# Mutating a nanobody against dethiobiotin synthetase BioD

The target, ATP-dependent dethiobiotin synthetase BioD from Planctomycetaceae: MSSDLPEGNLEVMHGLFITGTDTEVGKTHVTCEIARTLSAAGSRVGLYKPVCSGGISGGDGTIVWDDLQRLNNALPEPVPVDRICPQRFVAPLAPPVAAREEGRTIDEQLLRTGIHGWDDAADVLLVEGVGGLLCPLTDRETVADLAVDFGFPLLIVSPQRLGTINHTLMTVEVARSRGLHVAGIVMNHVVPPADDSVASNAAEIASRAGVPVIAELPYHPSLGLPGSDPDVKIDWWKVIRATADTEGAVDSND

The starting nanobody: QVQLVESGGGLVQTGDSLRLSCAASGRTLSDFTMGWFRQAPGKERELVAAISRNGRYTYYADFAKGRFTISRDNAKNMLYLRMSSLKPEDTAVYYCAANYGYPLRLREERVHYWGQGTQVTVSS

Here is the predicted structure of the unmutated complex.
């Protein structure tokens, strides 16, 4: 049996960048669902959140990071929180504003290098953004700049609520203007659905943007309920690999 | 802050070999996907080769495949390009490039740090 299969044997790092149309649209929930699905299928998943703001004081002077705890709980084995998010701020403000409130500055290099702890531990990286694509990260950069630097396909999380078609299309246009590949959209109910009035959002977005709506998540999304959730059947590797540039890559350590 | 300094360029004849070096200072190269670009007179800058942070994966442009070898030594903070069977069309300024991202097929507009370049001239 030949061992010189070129693209099928390369250990090129794959990933997905999860962004939202806004804050509070369910990025952490979607990231966790993807992580659990990939882990259940046998993949080693790395989770990275470049920066987090809005910590809550614990009773002993510690700071509690709810989103990071949820992300860590989505992994089969817990990791130190710095593996997931090494740059954190307490103030519940946009990252550069939170940093200034605390007399700090955003470490631009750490935004990019903090993910490297996963290189030998993961087959696939899920990067959770902050707010939407144009959320400030530094005085001059937004989430979009970081997403371009990582080079992973983009997944947009959009809420099922009034205005979502407009906000999703705007996010897609920004992504494309920056050369990002939008691999798909996940629609998420962030509040109880009013009735059937939101049923057309996914079809309108897919038609107008030319980007698949991969999943529509119900209200009260349940972490870890595979099998009863239609989104458990999604082949996330297919989503991730559609834009992977592994052509011509060679493992030099053969 | 990373400073990249190329060396090893020069005038050689068709068929010769040459090794370019890129010394980094200020930061460790292990933070970066590294590459070599070249720019011939009147042409756009183009990717020659790239190598992953740990040196395990490489990419070569079609014109470089089989003739050029990229390597790195993270302990010495060095990147190399060994060029063999040189042709007049290989005449260009060669640039060392560093990128934080994972893709090996580096894009010029996304390179974070550039060297100043070293001239390679291949005579007939």
């Amino acid at each position: 049996m030949s061992s010189d299969l070129p693209e099928g044997n390369l250990e090129v790092m794959h990933g997905l960048f999860i962004t939202g149309t806004d804050t509070e649209v369910g990025k952490t929930h979607v990231t966790c669902e993807i992580a659990r699905t990939l882990s259940a299928a046998g993949s080693r998943v790395g989770l990275y959140k470049p920066v987090c703001s809005g910590g809550i004081s614990g009773g002993d002077g510690t700071i509690v990071w709810d989103d990071l705890q949820r992300l860590n709980n989505a992994l089969p084995e817990p990791v130190p929180v710095d593996r997931i998010c090494p740059q954190r701020f307490v103030a519940p403000l946009a990252p550069p504003v939170a940093a200034r409130e605390e007399g700090r500055t955003i470490d631009e290099q750490l935004l990019r290098t903090g993910i490297h702890g996963w290189d030998d531990a993961a087959d696939v990286l899920l990067v959770e953004g902050v707010g939407g694509l144009l959320c400030p990260l530094t005085d001059r950069e937004t989430v979009a700049d970081l997403a371009v630097d990582f080079g992973f396909p983009l997944l947009i999380v959009s809420p099922q609520r009034l205005g979502t078609i407009n906000h999703t299309l705007m996010t897609v246009e920004v992504a494309r203007s920056r050369g990002l590949h939008v691999a798909g959209i996940v629609m998420n109910h962030v509040v109880p659905p009013a009735d059937d009035s939101v049923a057309s959002n996914a079809a309108e977005i897919a038609s107008r943007a030319g980007v698949p709506v991969i999943a529509e998540l119900p209200y009260h999304p349940s972490l870890g309920l595979p099998g009863s959730d239609p989104d458990v059947k999604i082949d996330w590797w297919k989503v991730i690999r559609a834009t992977a540039d592994t052509e011509g890559a060679v493992d030099s350590n053969d | 802050q990373v400073q990249l300094v190329e060396s090893g360029g020069g005038l050689v004849q068709t068929g010769d070999s040459l090794r370019l070096s890129c010394a980094a200072s200020g930061r460790t190269l292990s933070d970066f996907t590294m590459g070599w670009f070249r720019q011939a007179p009147g042409k756009e800058r183009e990717l020659v080769a790239a190598i992953s942070r740990n040196g395990r994966y490489t990419y070569y442009a079609d014109f470089a495949k089989g003739r050029f070898t990229i390597s790195r030594d993270n302990a010495k903070n060095m990147l190399y390009l060994r060029m063999s069977s040189l042709k007049p069309e290989d005449t260009a300024v060669y640039y060392c490039a560093a990128n934080y991202g994972y893709p090996l097929r580096l894009r010029e507009e996304r390179v974070h740090y550039w060297g100043q370049g070293t001239q390679v001239t291949v005579s007939s």

The site combined a hydrophobic patch (target M13, I115, L125, F152), a helix running through Q109, R112 and H116, and acidic residues including E11, D119, D149 and D251. Numbering is sequential along each chain, not by an antibody scheme. All structures and outcomes were computed, not measured. Each round mutated the template, the best binder so far.

## Round 1: N99R

Binder N99, in CDR3, only grazed target D149. With N99R in the template, predicted binding improved greatly, and the mutation was kept. The arginine packed against D149, hydrogen-bonded to the target backbone at V148 and D149, and formed a salt bridge with E247. Its reach and positive charge probably suited this acidic edge.

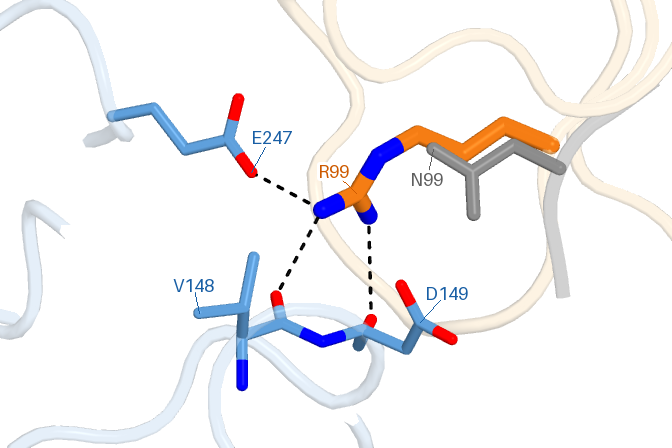
N99R beside target V148, D149 and E247, with the old side chain gray, the new one orange and target residues blue. The close-ups each come from a single predicted structure, whose polar contacts are dashed; the text counts only contacts that most of the models share.

## Round 2: P103G+R110Q

In CDR3, P103 lay against target F150, G151 and E247, while R110 contacted V148, the R178 backbone and, through a salt bridge, E247. What the pair did was sharply reduce predicted binding. No reliable pose emerged; lost loop rigidity, lost charge or both could have been responsible.

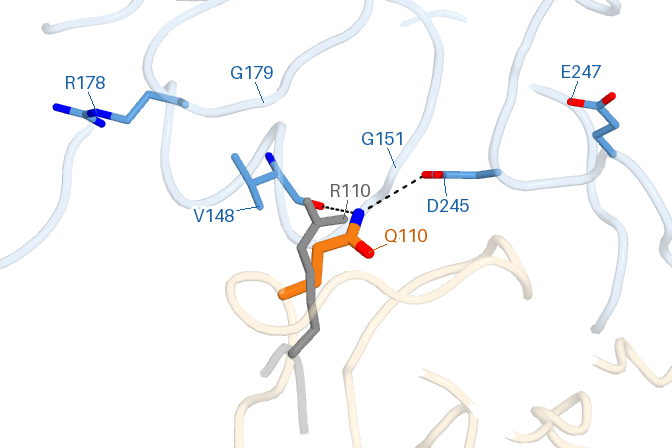
R110Q near target V148, R178 and E247.

## Round 3: Y57R

Y57, in CDR2, rested on target V12. The Y57R variant's modelled grip was tighter, and it became the template. Arginine still touched V12, added packing on N9, and hydrogen-bonded to the N9 and E11 backbone, suggesting that a flexible donor suited this loop.

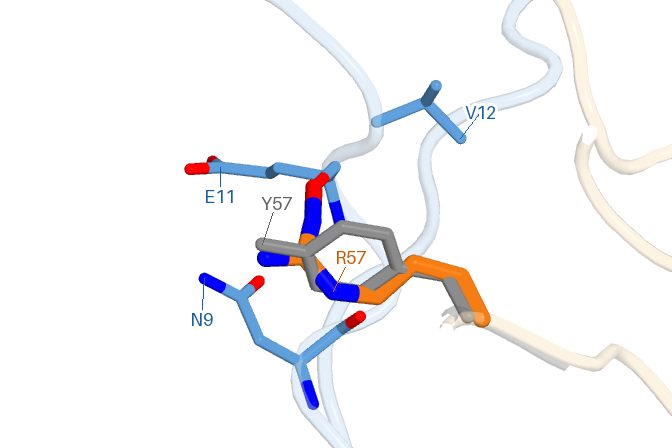
Y57R with target N9, E11 and V12.

## Round 4: Y100V+Y102R

Binder Y100 packed on target R112 and T113; Y102 occupied the hydrophobic patch and hydrogen-bonded to D119. The double mutant was predicted to perform far worse than the template and had no dependable pose. Burying a charge at 102 was a plausible cause, but the ring at 100 went too.

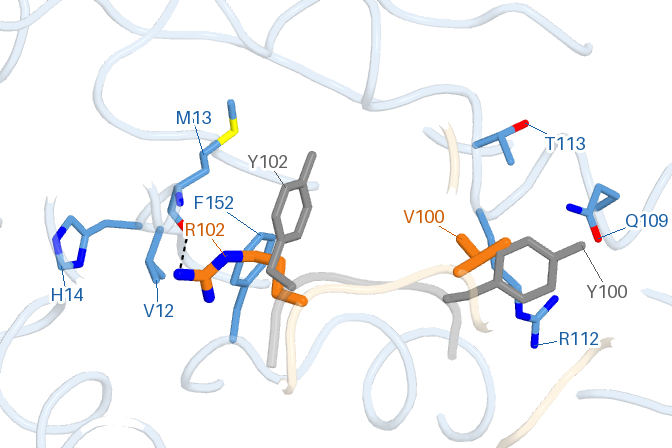
Y100V and Y102R among target M13, R112, T113 and F152.

## Round 5: N54R+T58S

In CDR2, N54 had no steady contact, and T58 merely brushed target E7 and L10. Introducing N54R+T58S improved predicted binding, and both were carried forward. In a shifted pose, R54 contacted target E11 and D119 and formed a salt bridge with D120, while S58 hydrogen-bonded to V250 and S252. Binder S52 also engaged E11 and M13, although Y102 lost its bond to D119. Charge complementarity may have helped, but neither mutation was tested alone.

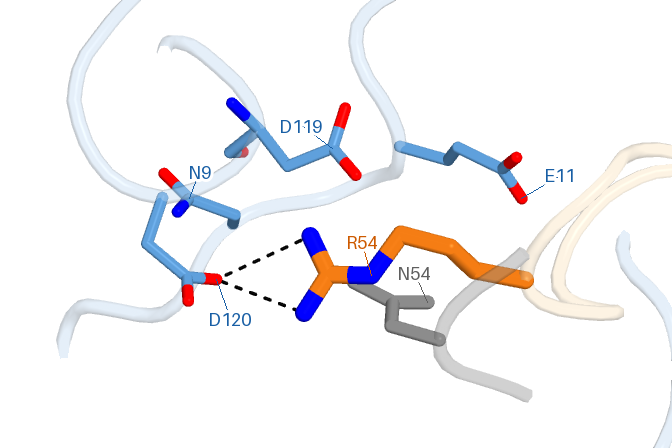
N54R near target E11, D119 and D120.

## Round 6: S52W+G101T

Binder S52 hydrogen-bonded to target E11 and packed on M13; G101 scarcely reached D149 and F150. Together the mutations reduced predicted binding. W52 packed on target V12 and T101 on R112 and F150, but binder residues 52 to 54 lost their bonds to E11. The added bulk may have displaced CDR2.

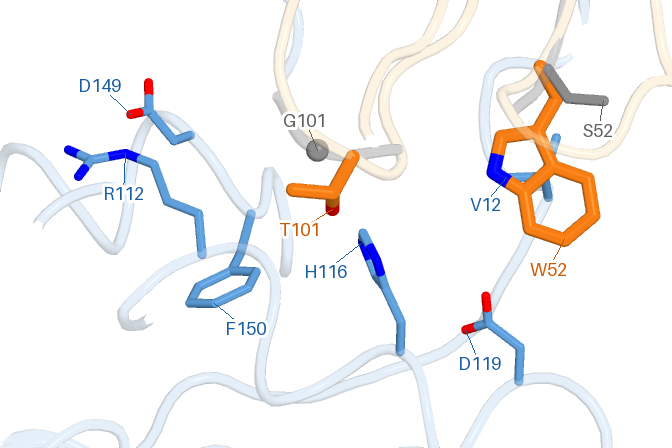
S52W and G101T near target V12, R112 and F150, with the old binder laid onto the new pose.

## Round 7: R53H+G101H

Binder R53 bonded to target E11 and H116 and formed a salt bridge with D119, whereas G101 made little contact. This variant's computed grip was much looser. H53 retained D119, without the salt bridge, and H101 reached target R112, D149 and F150, but binder R54 let go of D119. Lost charge at 53 or crowding at 101 could explain it.

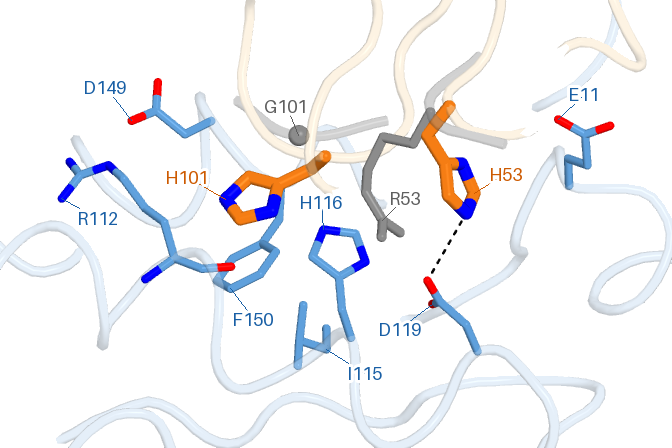
R53H and G101H with target R112, H116, D119 and F150.

## Round 8: R27N

R27, in CDR1, packed against and hydrogen-bonded to target Q109. R27N was predicted to perform on par with the template and was not adopted. Asparagine hardly reached Q109, but binder D31 picked up a hydrogen bond to it, perhaps compensating.

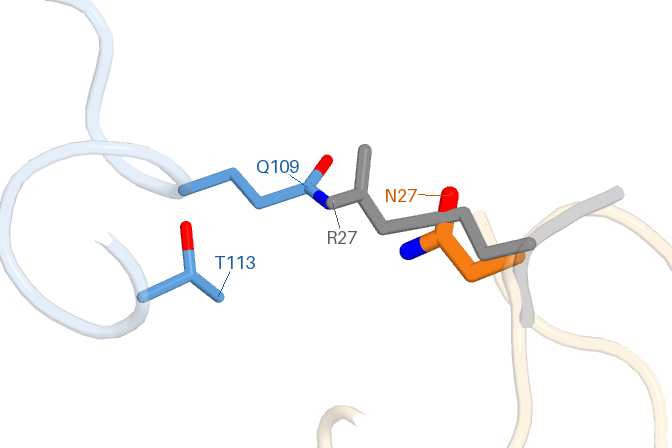
R27N near target Q109 and T113.

## Round 9: R99E+R105F

Binder R99 held target V148 and D149, while R105 skimmed A244, D245, E247 and G248. With both mutations, predicted binding weakened severely, leaving no credible pose. Two positive charges had gone from an acidic surface, and E99 would probably have repelled D149.

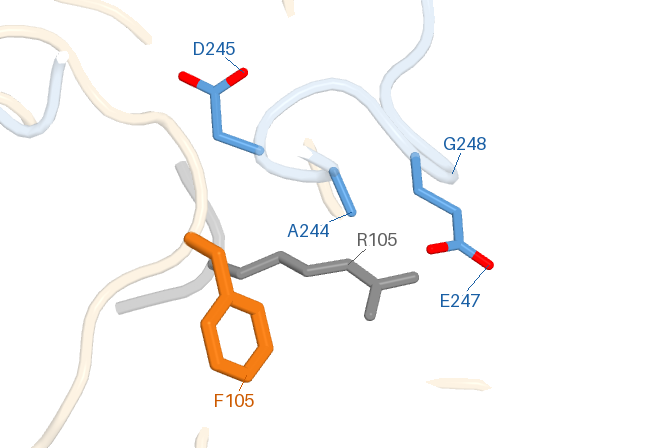
R105F near target D245 and E247, with the variant laid onto the earlier pose.

## Round 10: S58T+Y100Q

Binder S58 hydrogen-bonded to target V250 and S252, and Y100 lay on R112 and T113. The combination cut predicted binding heavily, and the complex could not be placed with confidence. Earlier templates had tolerated T58, so I suspected the lost ring, though this round could not separate them.

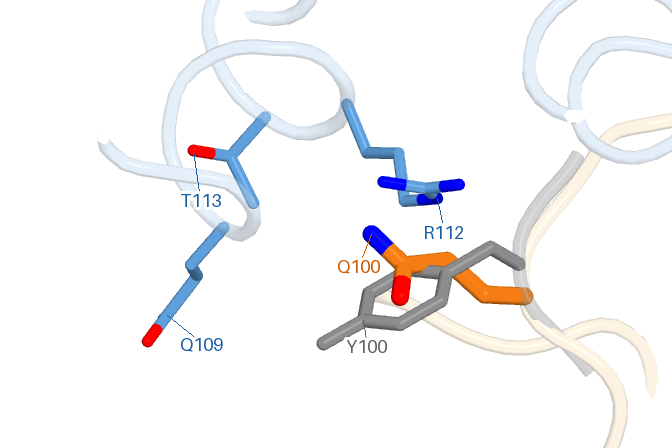
Y100Q beside target Q109, R112 and T113.

## Round 11: I51P

I51, at the base of CDR2, made only glancing contact with target S252. The I51P variant's expected grip was far looser, with no trustworthy pose. Proline removes a backbone NH and may have distorted the strand supporting the loop.

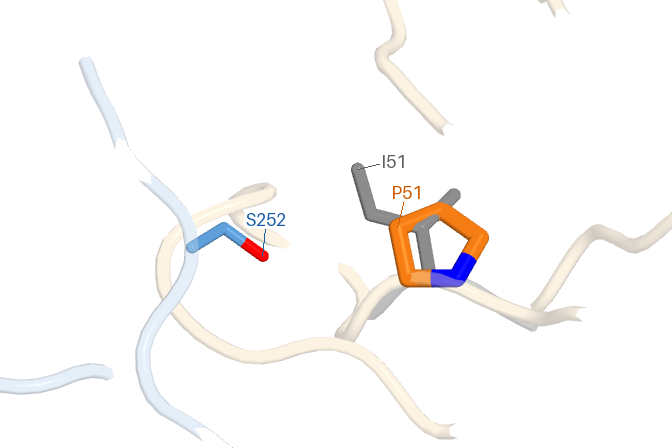
I51P near target S252, with the variant laid onto the earlier pose.

## Round 12: L104F

L104, in CDR3, packed on target M13. Against the target, L104F performed far worse in the predictions. The pose shifted: F104 contacted target N9 and L10 instead, and binder S52 lost E11 and M13. The ring was probably too bulky for the leucine's place.

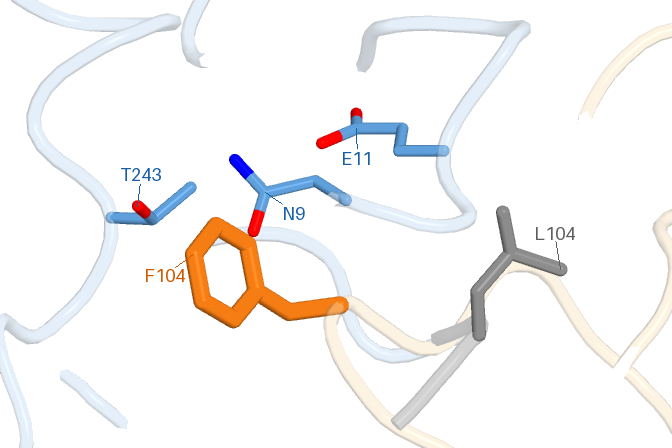
L104F near target N9 and E11, with the old binder laid onto the new pose.

## Round 13: I51F

Binder I51 again started from its faint contact with target S252. Introducing I51F weakened predicted binding. Phenylalanine found no steady partner, the pose moved, and binder R54 lost its salt bridge to D120. Taken with the proline, this suggested that isoleucine mattered for positioning CDR2.

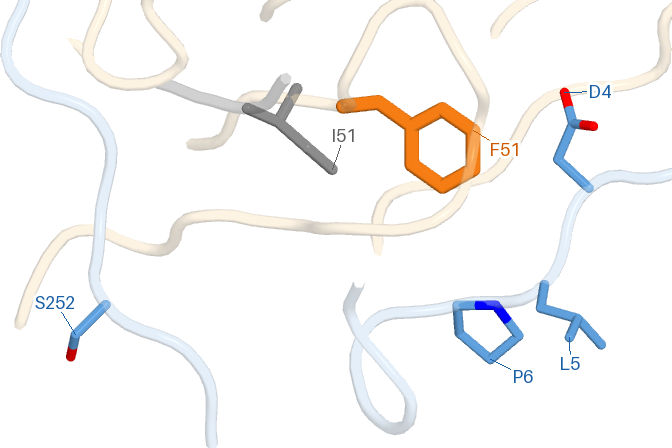
I51F with target P6 and S252.

## Round 14: Y100H

Binder Y100 covered target R112 and T113. What Y100H did, basically, was leave predicted binding as it was, so the template kept tyrosine. Histidine lost T113 but still packed on R112; a flat ring against that arginine seemed sufficient.

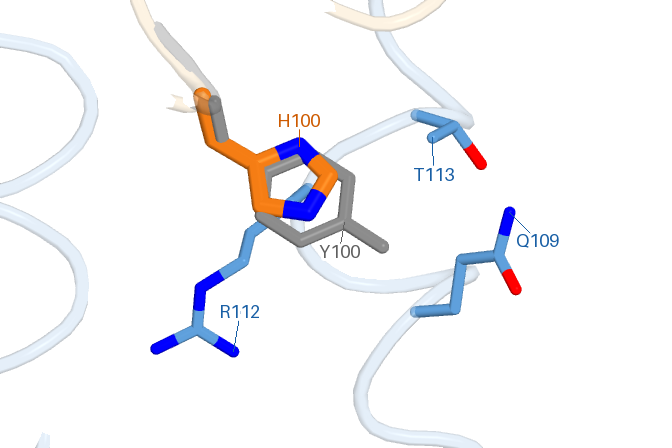
Y100H beside target R112 and T113.

## Round 15: R54N+R99N

Binder R54 engaged target E11, D119 and D120, and R99 engaged V148 and D149. With both returned to asparagine, the modelled grip was much looser. The pose shifted, N54 had no lasting contact, and N99 only grazed D149. This supported the value of the arginines as a pair, without dividing the loss between them.

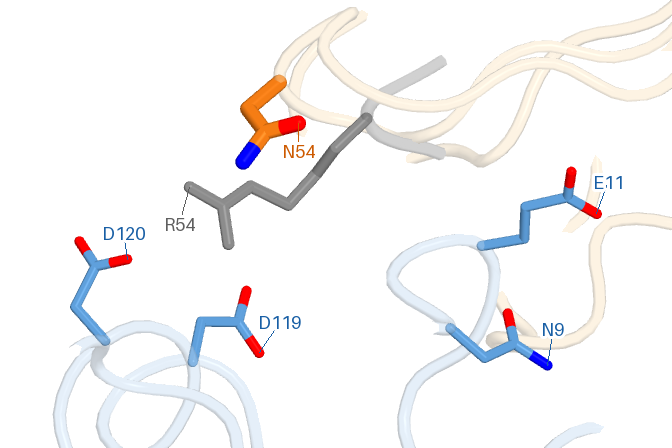
R54N near target E11, D119 and D120.

## Round 16: R105Y

Binder R105 hovered near target A244, D245, E247 and G248. R105Y was predicted to perform worse than the template. Tyrosine packed on E247, while binder S52 lost M13. The contacts explained little; perhaps the arginine's charge had helped at a distance.

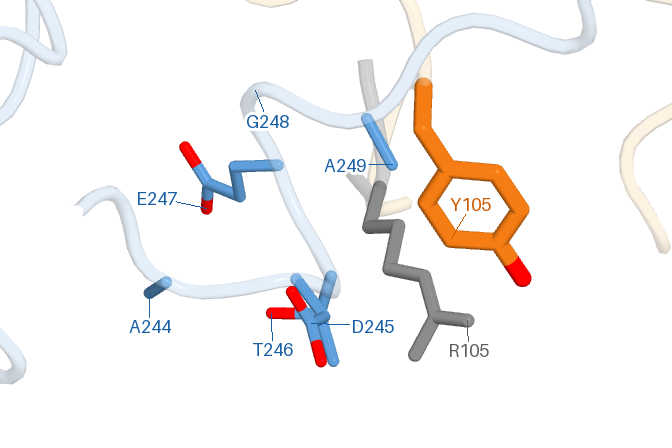
R105Y near target D245, E247 and G248.

## Round 17: Y100D

Binder Y100 still sat on target R112 and T113. When Y100D was introduced, predicted binding fell steeply and no convincing pose remained. Although aspartate might have paired with R112, the position apparently needed a ring, as in tyrosine or histidine, more than an opposite charge.

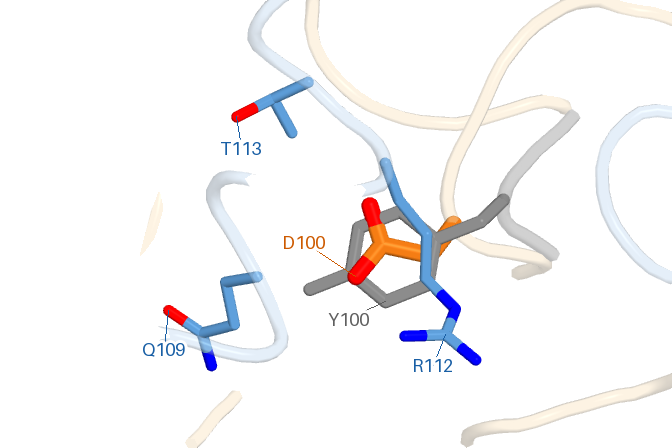
Y100D near target R112 and T113, with the variant laid onto the earlier pose.

## The final design

The best design carried N54R+Y57R+T58S+N99R and was predicted to bind far better than the start, with a confidently modelled interface. In it, binder R57 had moved to pack on target M13 and form a salt bridge with D251, and R99 no longer bridged to E247.

Its sequence: QVQLVESGGGLVQTGDSLRLSCAASGRTLSDFTMGWFRQAPGKERELVAAISRRGRRSYYADFAKGRFTISRDNAKNMLYLRMSSLKPEDTAVYYCAARYGYPLRLREERVHYWGQGTQVTVSS

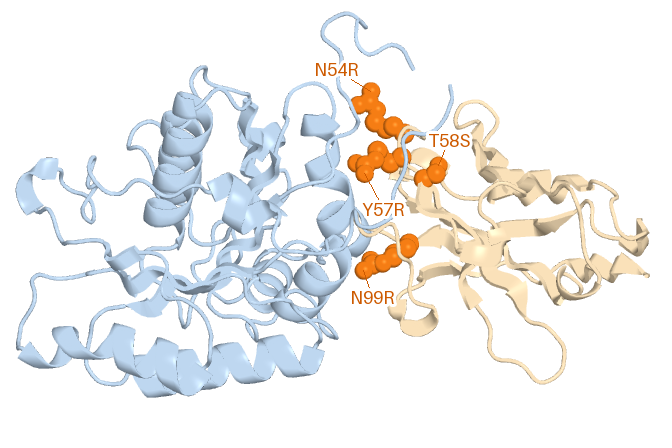
The final complex, with the target pale blue, the binder pale orange and the mutated side chains as orange spheres.

## What this target wants

The predictions favored long, positive side chains along the target's acidic rim: binder R53 and R54 at D119 and D120, R57 at D251, and R99 at D149, with R105 and R110 worth retaining. Binder Y102 filled the hydrophobic patch, L104 fitted against target M13, and position 100 did best with a ring on target R112. Small residues at 52, 58 and 101 and proline at 103 accompanied the best pose, though these were only changed in pairs. Binder position 27 tolerated asparagine.

The predictions argued against removing positive charge near the acidic residues, putting aspartate at 100, enlarging L104, or replacing I51 with proline or phenylalanine. New contacts were no guarantee of better predicted binding, especially when CDR2 lost its hold on target E11.